The target is RecX, a bacterial regulator of the recombination protein RecA. The site is a mostly helical surface where exposed leucines sit among many arginines, so it offers both nonpolar packing and charge pairing.

Target sequence: MPDLRVRALQLLTRRDYSRAGLQAKLAPHAESEEELTGVLDTLQAERLLSDCRYATQRVAARGRRYGDARLRQELRQQGVSDTDIAAALPEAGDEAERCRVIWAKKFGQPPKTAEERAKQMRFLQYRGFSGDAIRRAMQGVDE

Starting binder: QRSELELIMIIMIELRRDQREKFIEQGNKEEYKAFMIFIKKLLKLIGNDDDDDDDEEFYELFKD

Structure prediction before any mutation:
Amino acid sequence: MPDLRVRALQLLTRRDYSRAGLQAKLAPHAESEEELTGVLDTLQAERLLSDCRYATQRVAARGRRYGDARLRQELRQQGVSDTDIAAALPEAGDEAERCRVIWAKKFGQPPKTAEERAKQMRFLQYRGFSGDAIRRAMQGVDE
Amino acid sequence: QRSELELIMIIMIELRRDQREKFIEQGNKEEYKAFMIFIKKLLKLIGNDDDDDDDEEFYELFKD
Repeated sequence: MPDLRVRALQLLTRRDYSRAGLQAKLAPHAESEEELTGVLDTLQAERLLSDCRYATQRVAARGRRYGDARLRQELRQQGVSDTDIAAALPEAGDEAERCRVIWAKKFGQPPKTAEERAKQMRFLQYRGFSGDAIRRAMQGVDE
Repeated sequence: QRSELELIMIIMIELRRDQREKFIEQGNKEEYKAFMIFIKKLLKLIGNDDDDDDDEEFYELFKD
């Protein structure tokens, strides 16, 4: 039967959270909004809770599978500010290079027809890669 | 007591963050997996039974 701070520390032991994400996890266990806000503020002051760190880690982990637009959308859904999102996105690395890695893993062969090329491009667009990143990633694969 | 338990958990948080960084830098998949299994076991010993499913980041890191 842990108190709210202990429960928060247990959650943070498993992974990092955004402030909004941790708030959602703790809300069912909080006796009041004042208790919840107090625990979250204290964890932030101690640097145990940080949207900046959360965003950087999330981008590094998911940037190998998704483009910048998708990453931005996901971080917004987790309550991360646009400022922290913008600071974190460069940590994913070059979008076209990430796109090329996914292309190689999913397809690995140049498209043989215009229809196949369009299918490959749509898949990459669905993953959130920009048109420029897709063009650069697929540069020279049209044989 | 309570402050000792909290100190232990803070140390575990920092250790997890270090191990995750090493995995990302070096690709030590099996070491990081073993460490996360250890963390889950320790949390159960401390009485954290509620949140046993699971670690979205863990699965995300080990997806193809």

All structures and binding outcomes here come from a prediction model, and none has been measured.

The binder has three helices. Helix 1 lies across target Leu9, Leu12, Thr13 and Leu48, helix 2 meets target Gln10, Thr13 and Arg14, and an acidic loop and helix 3 face target arginines. Each design makes substitutions in the reference, meaning the best binder so far, and is compared with it.

The first design carries D51G, D52E and D53E in the acidic loop, and predicted affinity is essentially unchanged. Binder Asp51 packed against target Leu11 and made a backbone hydrogen bond to Arg14. Glycine keeps neither, and Glu52 has no lasting contact, but the binder's new Glu53 reaches target Arg14. The loop seems able to rearrange at little cost.

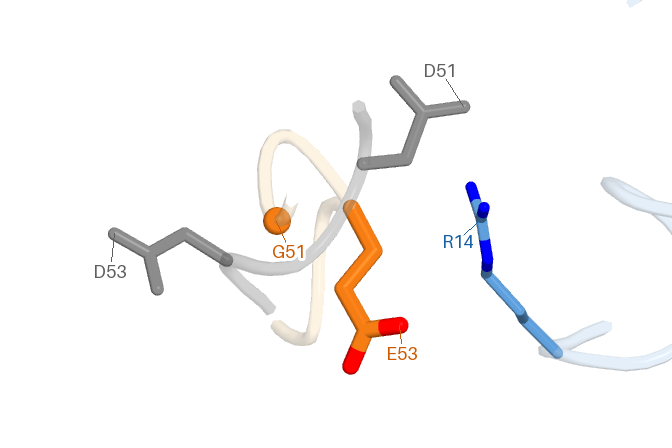
D51G and D53E near target Arg14, with the old binder laid onto the new pose, old side chains in gray, new ones in orange and target residues in blue. These views use one predicted model apiece and draw its polar contacts as dashes; the text goes by what most predictions agree on, which may be fewer bonds.

L5I, E60D and K63N together also leave predicted binding about level. Binder position 5 only brushed target Val6, so it has little to lose. The shorter Asp60 keeps the salt bridges to target Arg62 and Arg65 and adds a backbone hydrogen bond to Arg65. Binder Asn63 retains the backbone bond that lysine made to the same arginine.

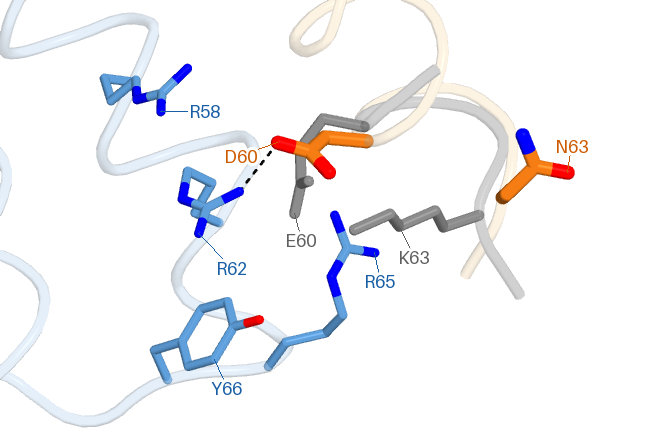
E60D and K63N with target Arg58, Arg62, Arg65 and Tyr66.

With R16M and R20Y in helix 1, predicted affinity decreases. Binder Arg16 hydrogen bonded to the backbone of target Leu12 and Thr13, packed along Thr13 to Arg15, and formed a salt bridge with Asp16. Methionine has the length but no charge or hydrogen bond donors, and only grazes this surface. Binder Tyr20 still packs on target Gln57 but loses the bond to its backbone. The larger loss at position 16 makes it the likelier cause.

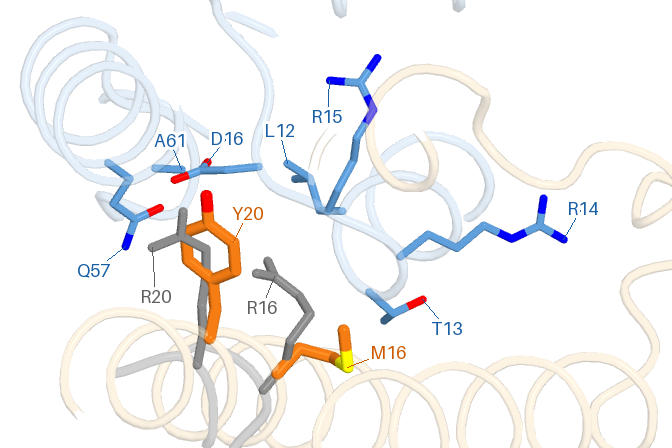
R16M and R20Y with target Leu12 to Asp16, Gln57 and Ala61.

The design with R2K, M12L and E14I is neither a better nor a poorer predicted binder. Lys2 gives up the binder's salt bridge to target Asp3, while positions 12 and 14 had only glancing contacts with target Thr13 and Leu48, respectively. All three look peripheral.

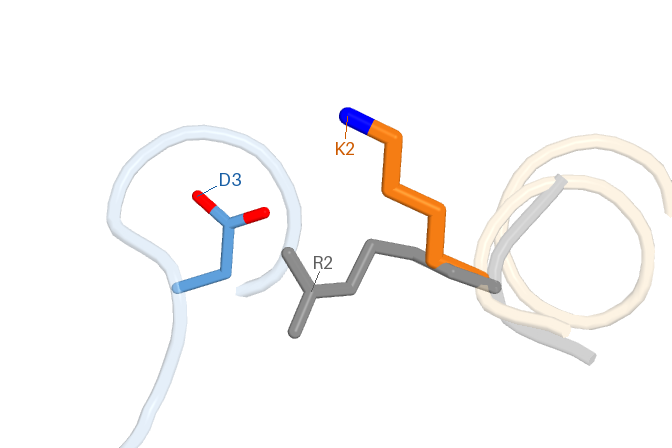
R2K beside target Asp3.

Combining R2T with K63E makes no real difference to predicted affinity. Threonine loses contact with target Asp3, while binder Glu63 adds packing and a salt bridge to target Arg65. Either these changes offset each other or exposed charge pairs at the chain ends count for little.

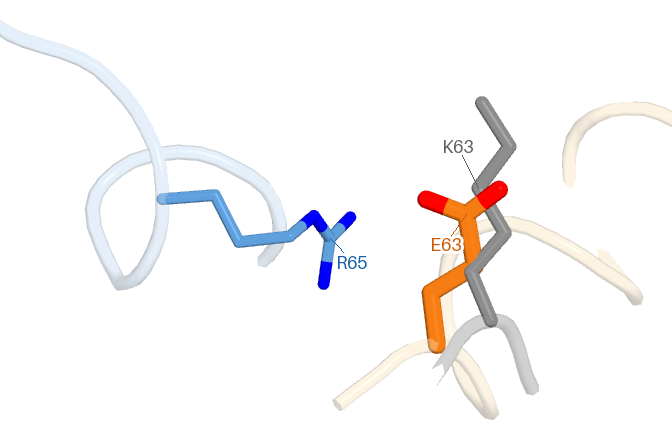
K63E beside target Arg65.

Predicted binding is weaker with I13H, R16V and I39V. Binder Ile13 sat against target Leu12, Thr13 and Leu48. The more polar histidine bonds to the Leu12 backbone but no longer packs on Thr13. Both new valines are too short to do more than skim the target, and binder Arg17 also loses its polar contacts with target Asp16 and Leu48. Any of the three could contribute, since all disturb the region around target Thr13.

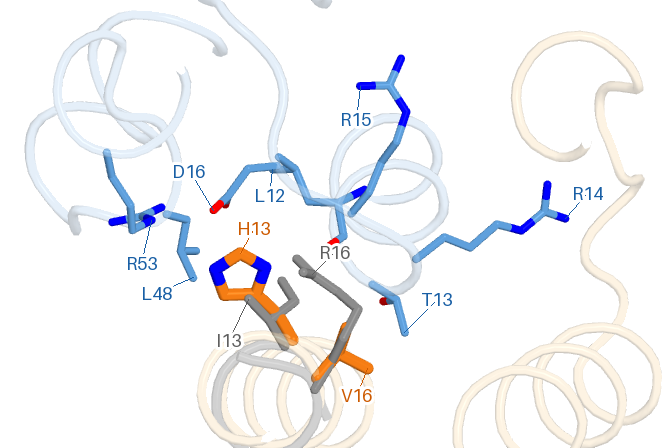
I13H and R16V with target Leu12 to Asp16, Leu48 and Arg53.

M12Q with E56A gives a poorer predicted binder. Binder Gln12 brushes target Thr13 much as methionine did, whereas Ala56 cannot keep the salt bridge to target Arg58. The bridge from binder Asp50 to target Arg7 goes too. Lost charge pairing is a plausible explanation, though a polar residue at position 12 may also matter.

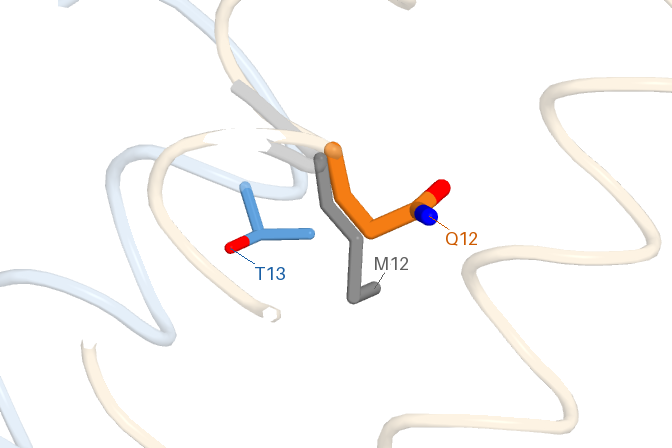
M12Q beside target Thr13.

For R2L, R20Y and M36I, predicted affinity holds steady. Binder Leu2 loses the salt bridge to target Asp3, and Ile36 has a lighter contact with target Arg14 than methionine had. This time Tyr20 both packs on target Gln57 and bonds to its backbone. Tyrosine can evidently be tolerated here, which strengthens the case against R16M in the earlier pairing.

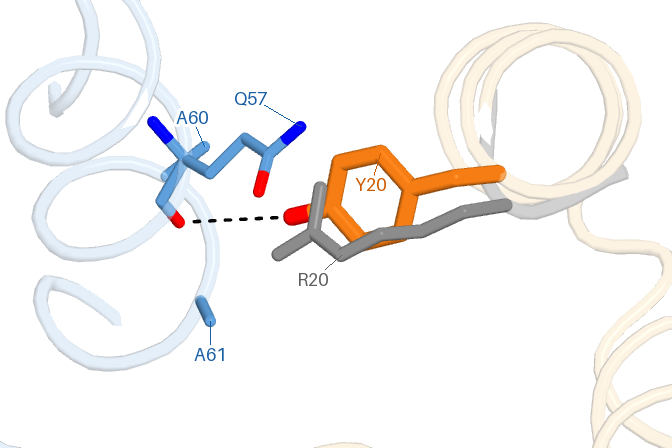
R20Y with target Gln57, Ala60 and Ala61.

D51E and D55R leave predicted binding much as it was. Binder Glu51 loses the packing on target Leu11 and the backbone bond to Arg14. Binder Arg55, now positive beside a positive surface, makes no lasting contact, but the aspartate hardly did either. A new salt bridge from binder Asp53 to target Arg15 suggests that neighboring acids can cover for one another.

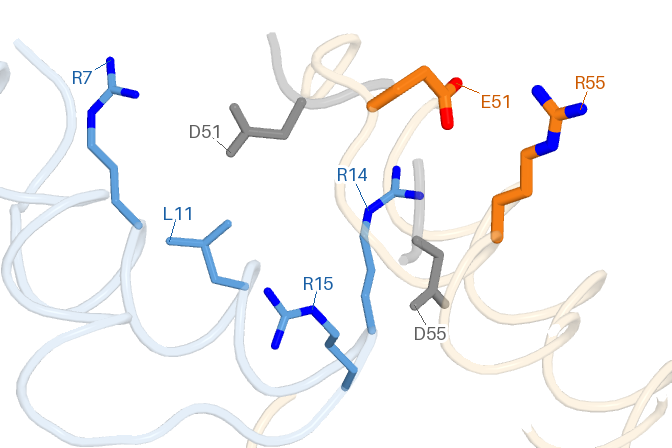
D51E and D55R with target Arg7, Leu11, Arg14 and Arg15.

With R16Y, R17E and D51T, predicted affinity decreases sharply. The binder can no longer be placed reliably, so there are no new contacts to interpret. In the reference, binder Arg16 and Arg17 both pair with target Asp16 and bond to the target backbone. Removing both and putting a negative charge near that aspartate probably undoes the anchoring, as position 51 has already tolerated other residues.

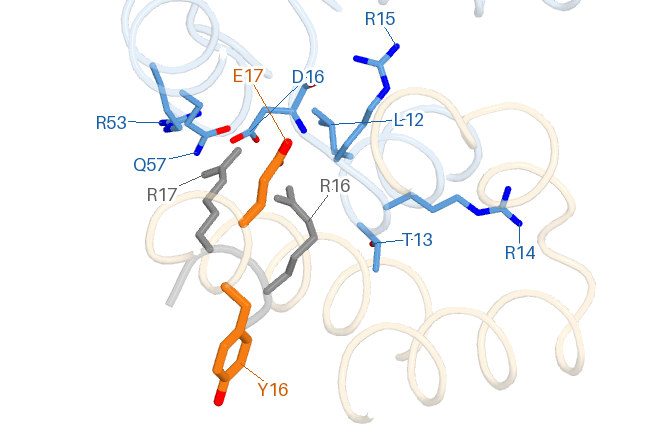
R16Y and R17E laid onto the earlier design's pose, with target Leu12 to Asp16, Arg53 and Gln57.

M9L paired with R17S is an equally good predicted binder, or nearly so. Binder Leu9 trades contact with target Val6 for Thr13, and binder Ile10 and Ile13 now pack on target Leu9. Serine loses arginine's bonds to target Asp16 and Leu48, but also removes a like charge near target Arg53. So Arg17 is dispensable in this combination, possibly because better packing compensates.

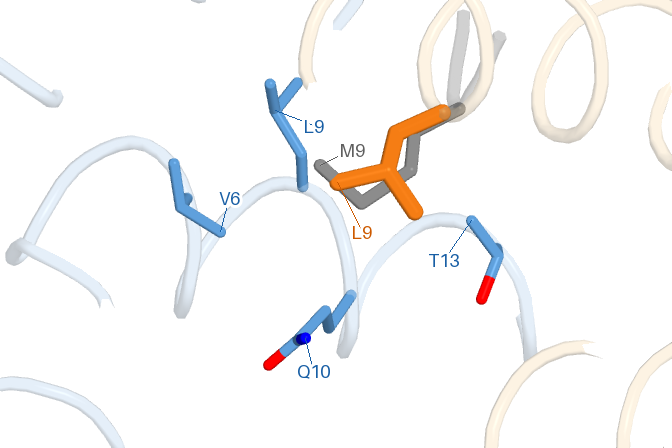
M9L with target Val6, Leu9, Gln10 and Thr13.

Predicted affinity stays about the same with R20K and E57Y. Binder Lys20 loses the hydrogen bond to the target Gln57 backbone, while the ring of binder Tyr57 packs against target Arg15 and Arg58, where glutamate made only light contacts. Aromatic rings suit arginine side chains, but there is no net gain.

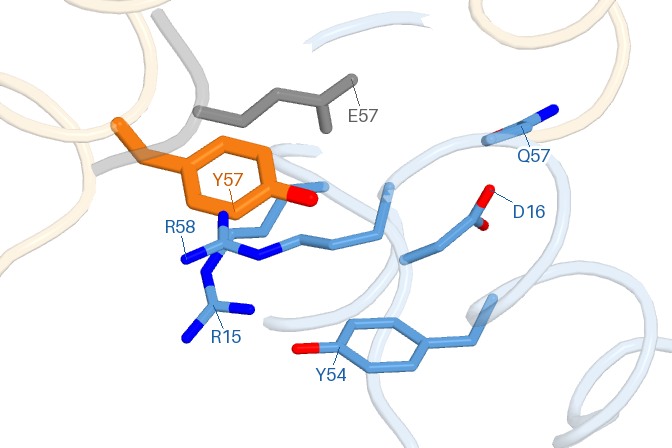
E57Y with target Arg15, Asp16, Tyr54, Gln57 and Arg58.

M9I and I39A make predicted binding much weaker. Binder Ile9 keeps target Leu9 and Gln10 but loses Val6, without reaching Thr13 as leucine did. Ala39 loses the packing on target Thr13, and binder Asn48 loses its hydrogen bond to target Gln10. A gap beside Thr13 is a reasonable suspect, although the β-branched isoleucine may also fit helix 1 less well.

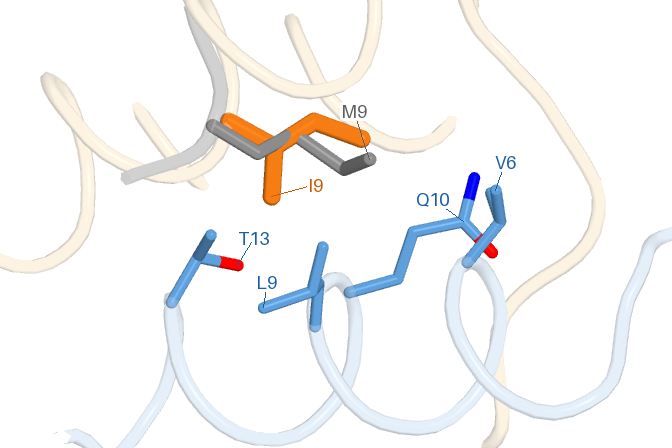
M9I with target Val6, Leu9, Gln10 and Thr13.

When M9L is combined with E60D, predicted affinity increases, and this design becomes the reference. Binder Leu9 again reaches target Thr13, with binder Ile10 and Ile13 packing on target Leu9. Binder Asp60 keeps its salt bridges and again adds the backbone bond to target Arg65. Each substitution appeared earlier in a neutral design with other partners, so neither can take sole credit. Modest gains at both ends of the interface may be adding up.

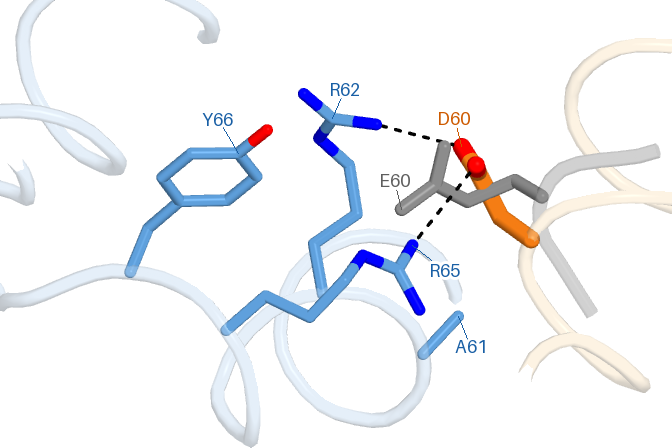
E60D with target Ala61, Arg62, Arg65 and Tyr66.

On that background, I10L, R17G and I39E produce a poorer predicted binder. Binder Leu10 packs on target Leu9 and Leu48 just as isoleucine did. Gly17 loses all of arginine's contacts, and Glu39 replaces nonpolar packing on target Thr13 with a marginal touch. Since serine was tolerated at position 17, glycine's low helix propensity and the change at 39 are likelier causes than the missing arginine alone.

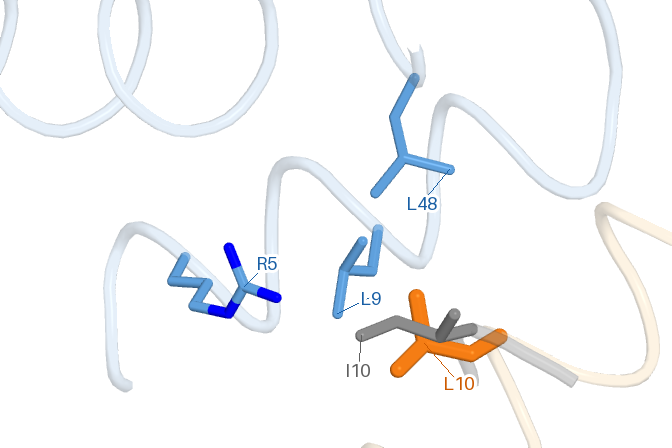
I10L with target Arg5, Leu9 and Leu48.

Predicted affinity decreases with R2N, L43F and D50E. Binder Asn2 drops the salt bridge that arginine makes to target Glu46 in this reference, and Glu50 loses aspartate's bridge to target Arg7. Binder Phe43 adds target Thr13 to its contacts with Gln10 and Arg14. Position 2 and the Arg7 bridge have both proved expendable before, so the bulkier ring may fit poorly, but the contacts do not settle it.

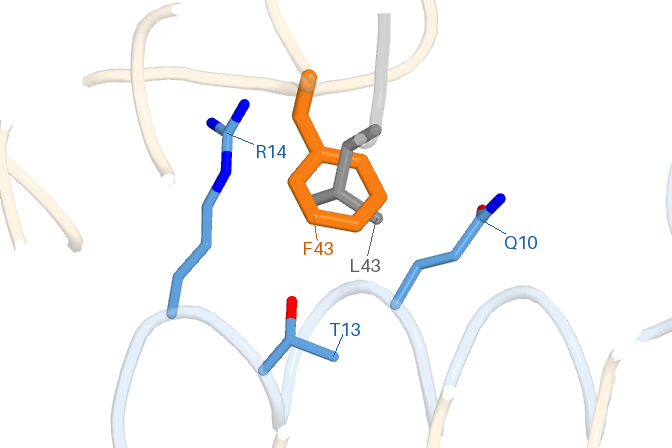
L43F with target Gln10, Thr13 and Arg14.

The design carrying E6K, R17Y and D54Y shows weaker predicted binding. Reversing the charge at binder position 6 gains a salt bridge to target Asp3 but turns attraction to Arg5 into repulsion. Binder Tyr17 hydrogen bonds to target Leu48 and Arg53 but cannot form the salt bridge to Asp16. Binder Tyr54 swaps a bridge to target Arg15 for packing on Arg14. Losing acids against so basic a surface may outweigh the new contacts.

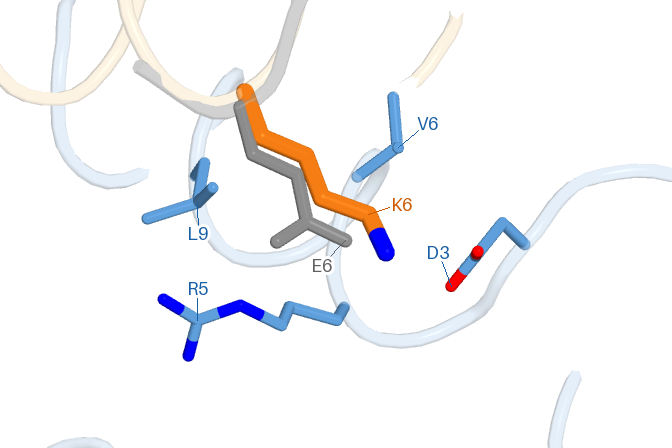
E6K with target Asp3, Arg5, Val6 and Leu9.

D51T, E57D and F58L yield a better predicted binder, which takes over as the reference. The direct contacts hardly explain it: binder Thr51 grazes target Arg14, Asp57 packs on target Arg15 as glutamate did, and position 58 has no lasting target contact before or after. Nearby, however, binder Asp55 and Glu56 gain salt bridges to target Arg14 and Arg15, respectively, and binder Arg20 bonds to the target Gln57 backbone. Together the substitutions may seat helix 3 more favorably.

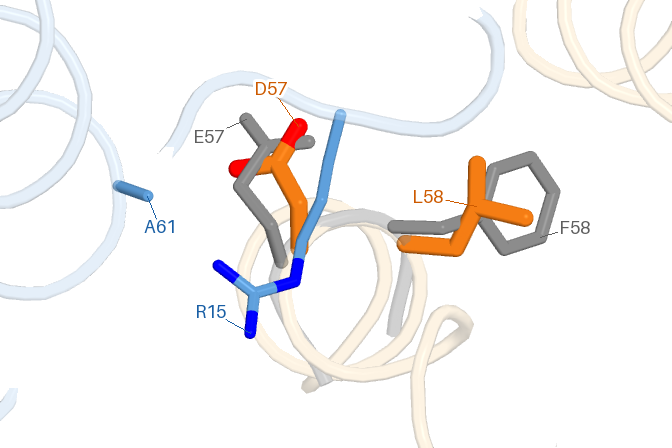
E57D and F58L with target Arg15 and Ala61.

With I24L, L42M and L61F, predicted binding is weaker. Binder positions 24 and 42 stay clear of the target, and Phe61 packs on target Ala61 as leucine did. Elsewhere, binder Glu56 loses its bridge to target Arg15, and binder Lys40 its packing on target Arg14. The effect may be indirect, through how the binder's helices fit together.

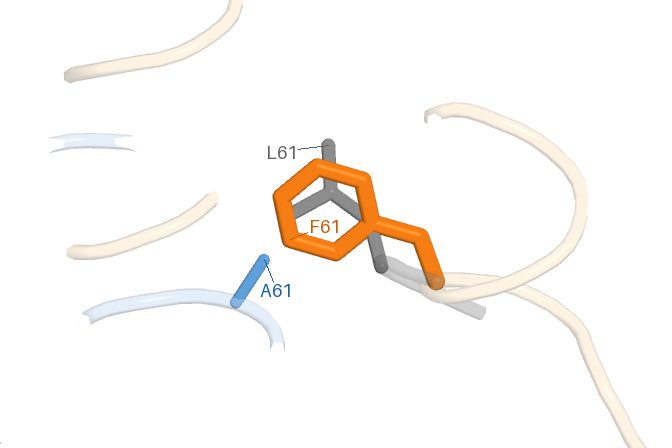
L61F beside target Ala61.

The best design overall carries M9L, D51T, E57D, F58L and E60D. It is a far better predicted binder than the start, and its interface is modelled with confidence.

Final binder: QRSELELILIIMIELRRDQREKFIEQGNKEEYKAFMIFIKKLLKLIGNDDTDDDDEDLYDLFKD

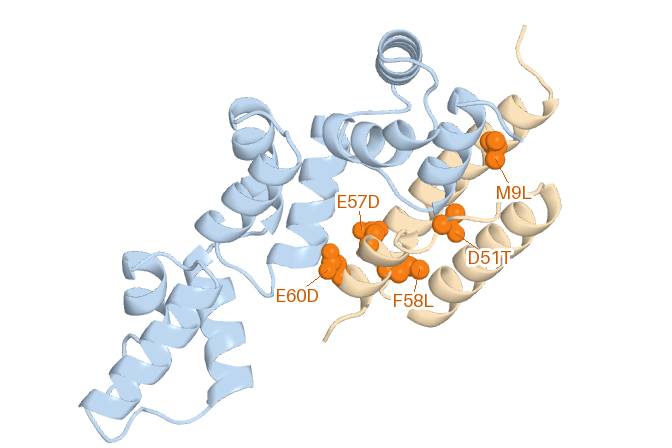
The final complex, with the target in pale blue, the binder in pale orange and side chains that differ from the start as orange spheres.

The predictions favor an aliphatic center, with binder Leu9, Ile10, Ile13 and Ile39 covering target Leu9, Leu12, Thr13 and Leu48. Beside it they favor arginine at binder position 16, bonding to the target backbone and pairing with target Asp16. Every design replacing binder Arg16 or Ile39 has lower predicted affinity, although none changes either alone. Binder Arg17 and Arg20 add polar contacts but are more replaceable. Along helix 3, the favored residues are acids, particularly binder Glu56 and Asp60, facing target Arg15, Arg58, Arg62 and Arg65. Binder positions 2, 51 and 63 tolerate variety.

On the same evidence, avoid small or charged residues at binder position 39 and an acid or glycine at 17. Be cautious about reversing the charge at 6 or replacing the leucines at 43 and 61 with phenylalanine, since each of those substitutions appears only in a poorer predicted binder.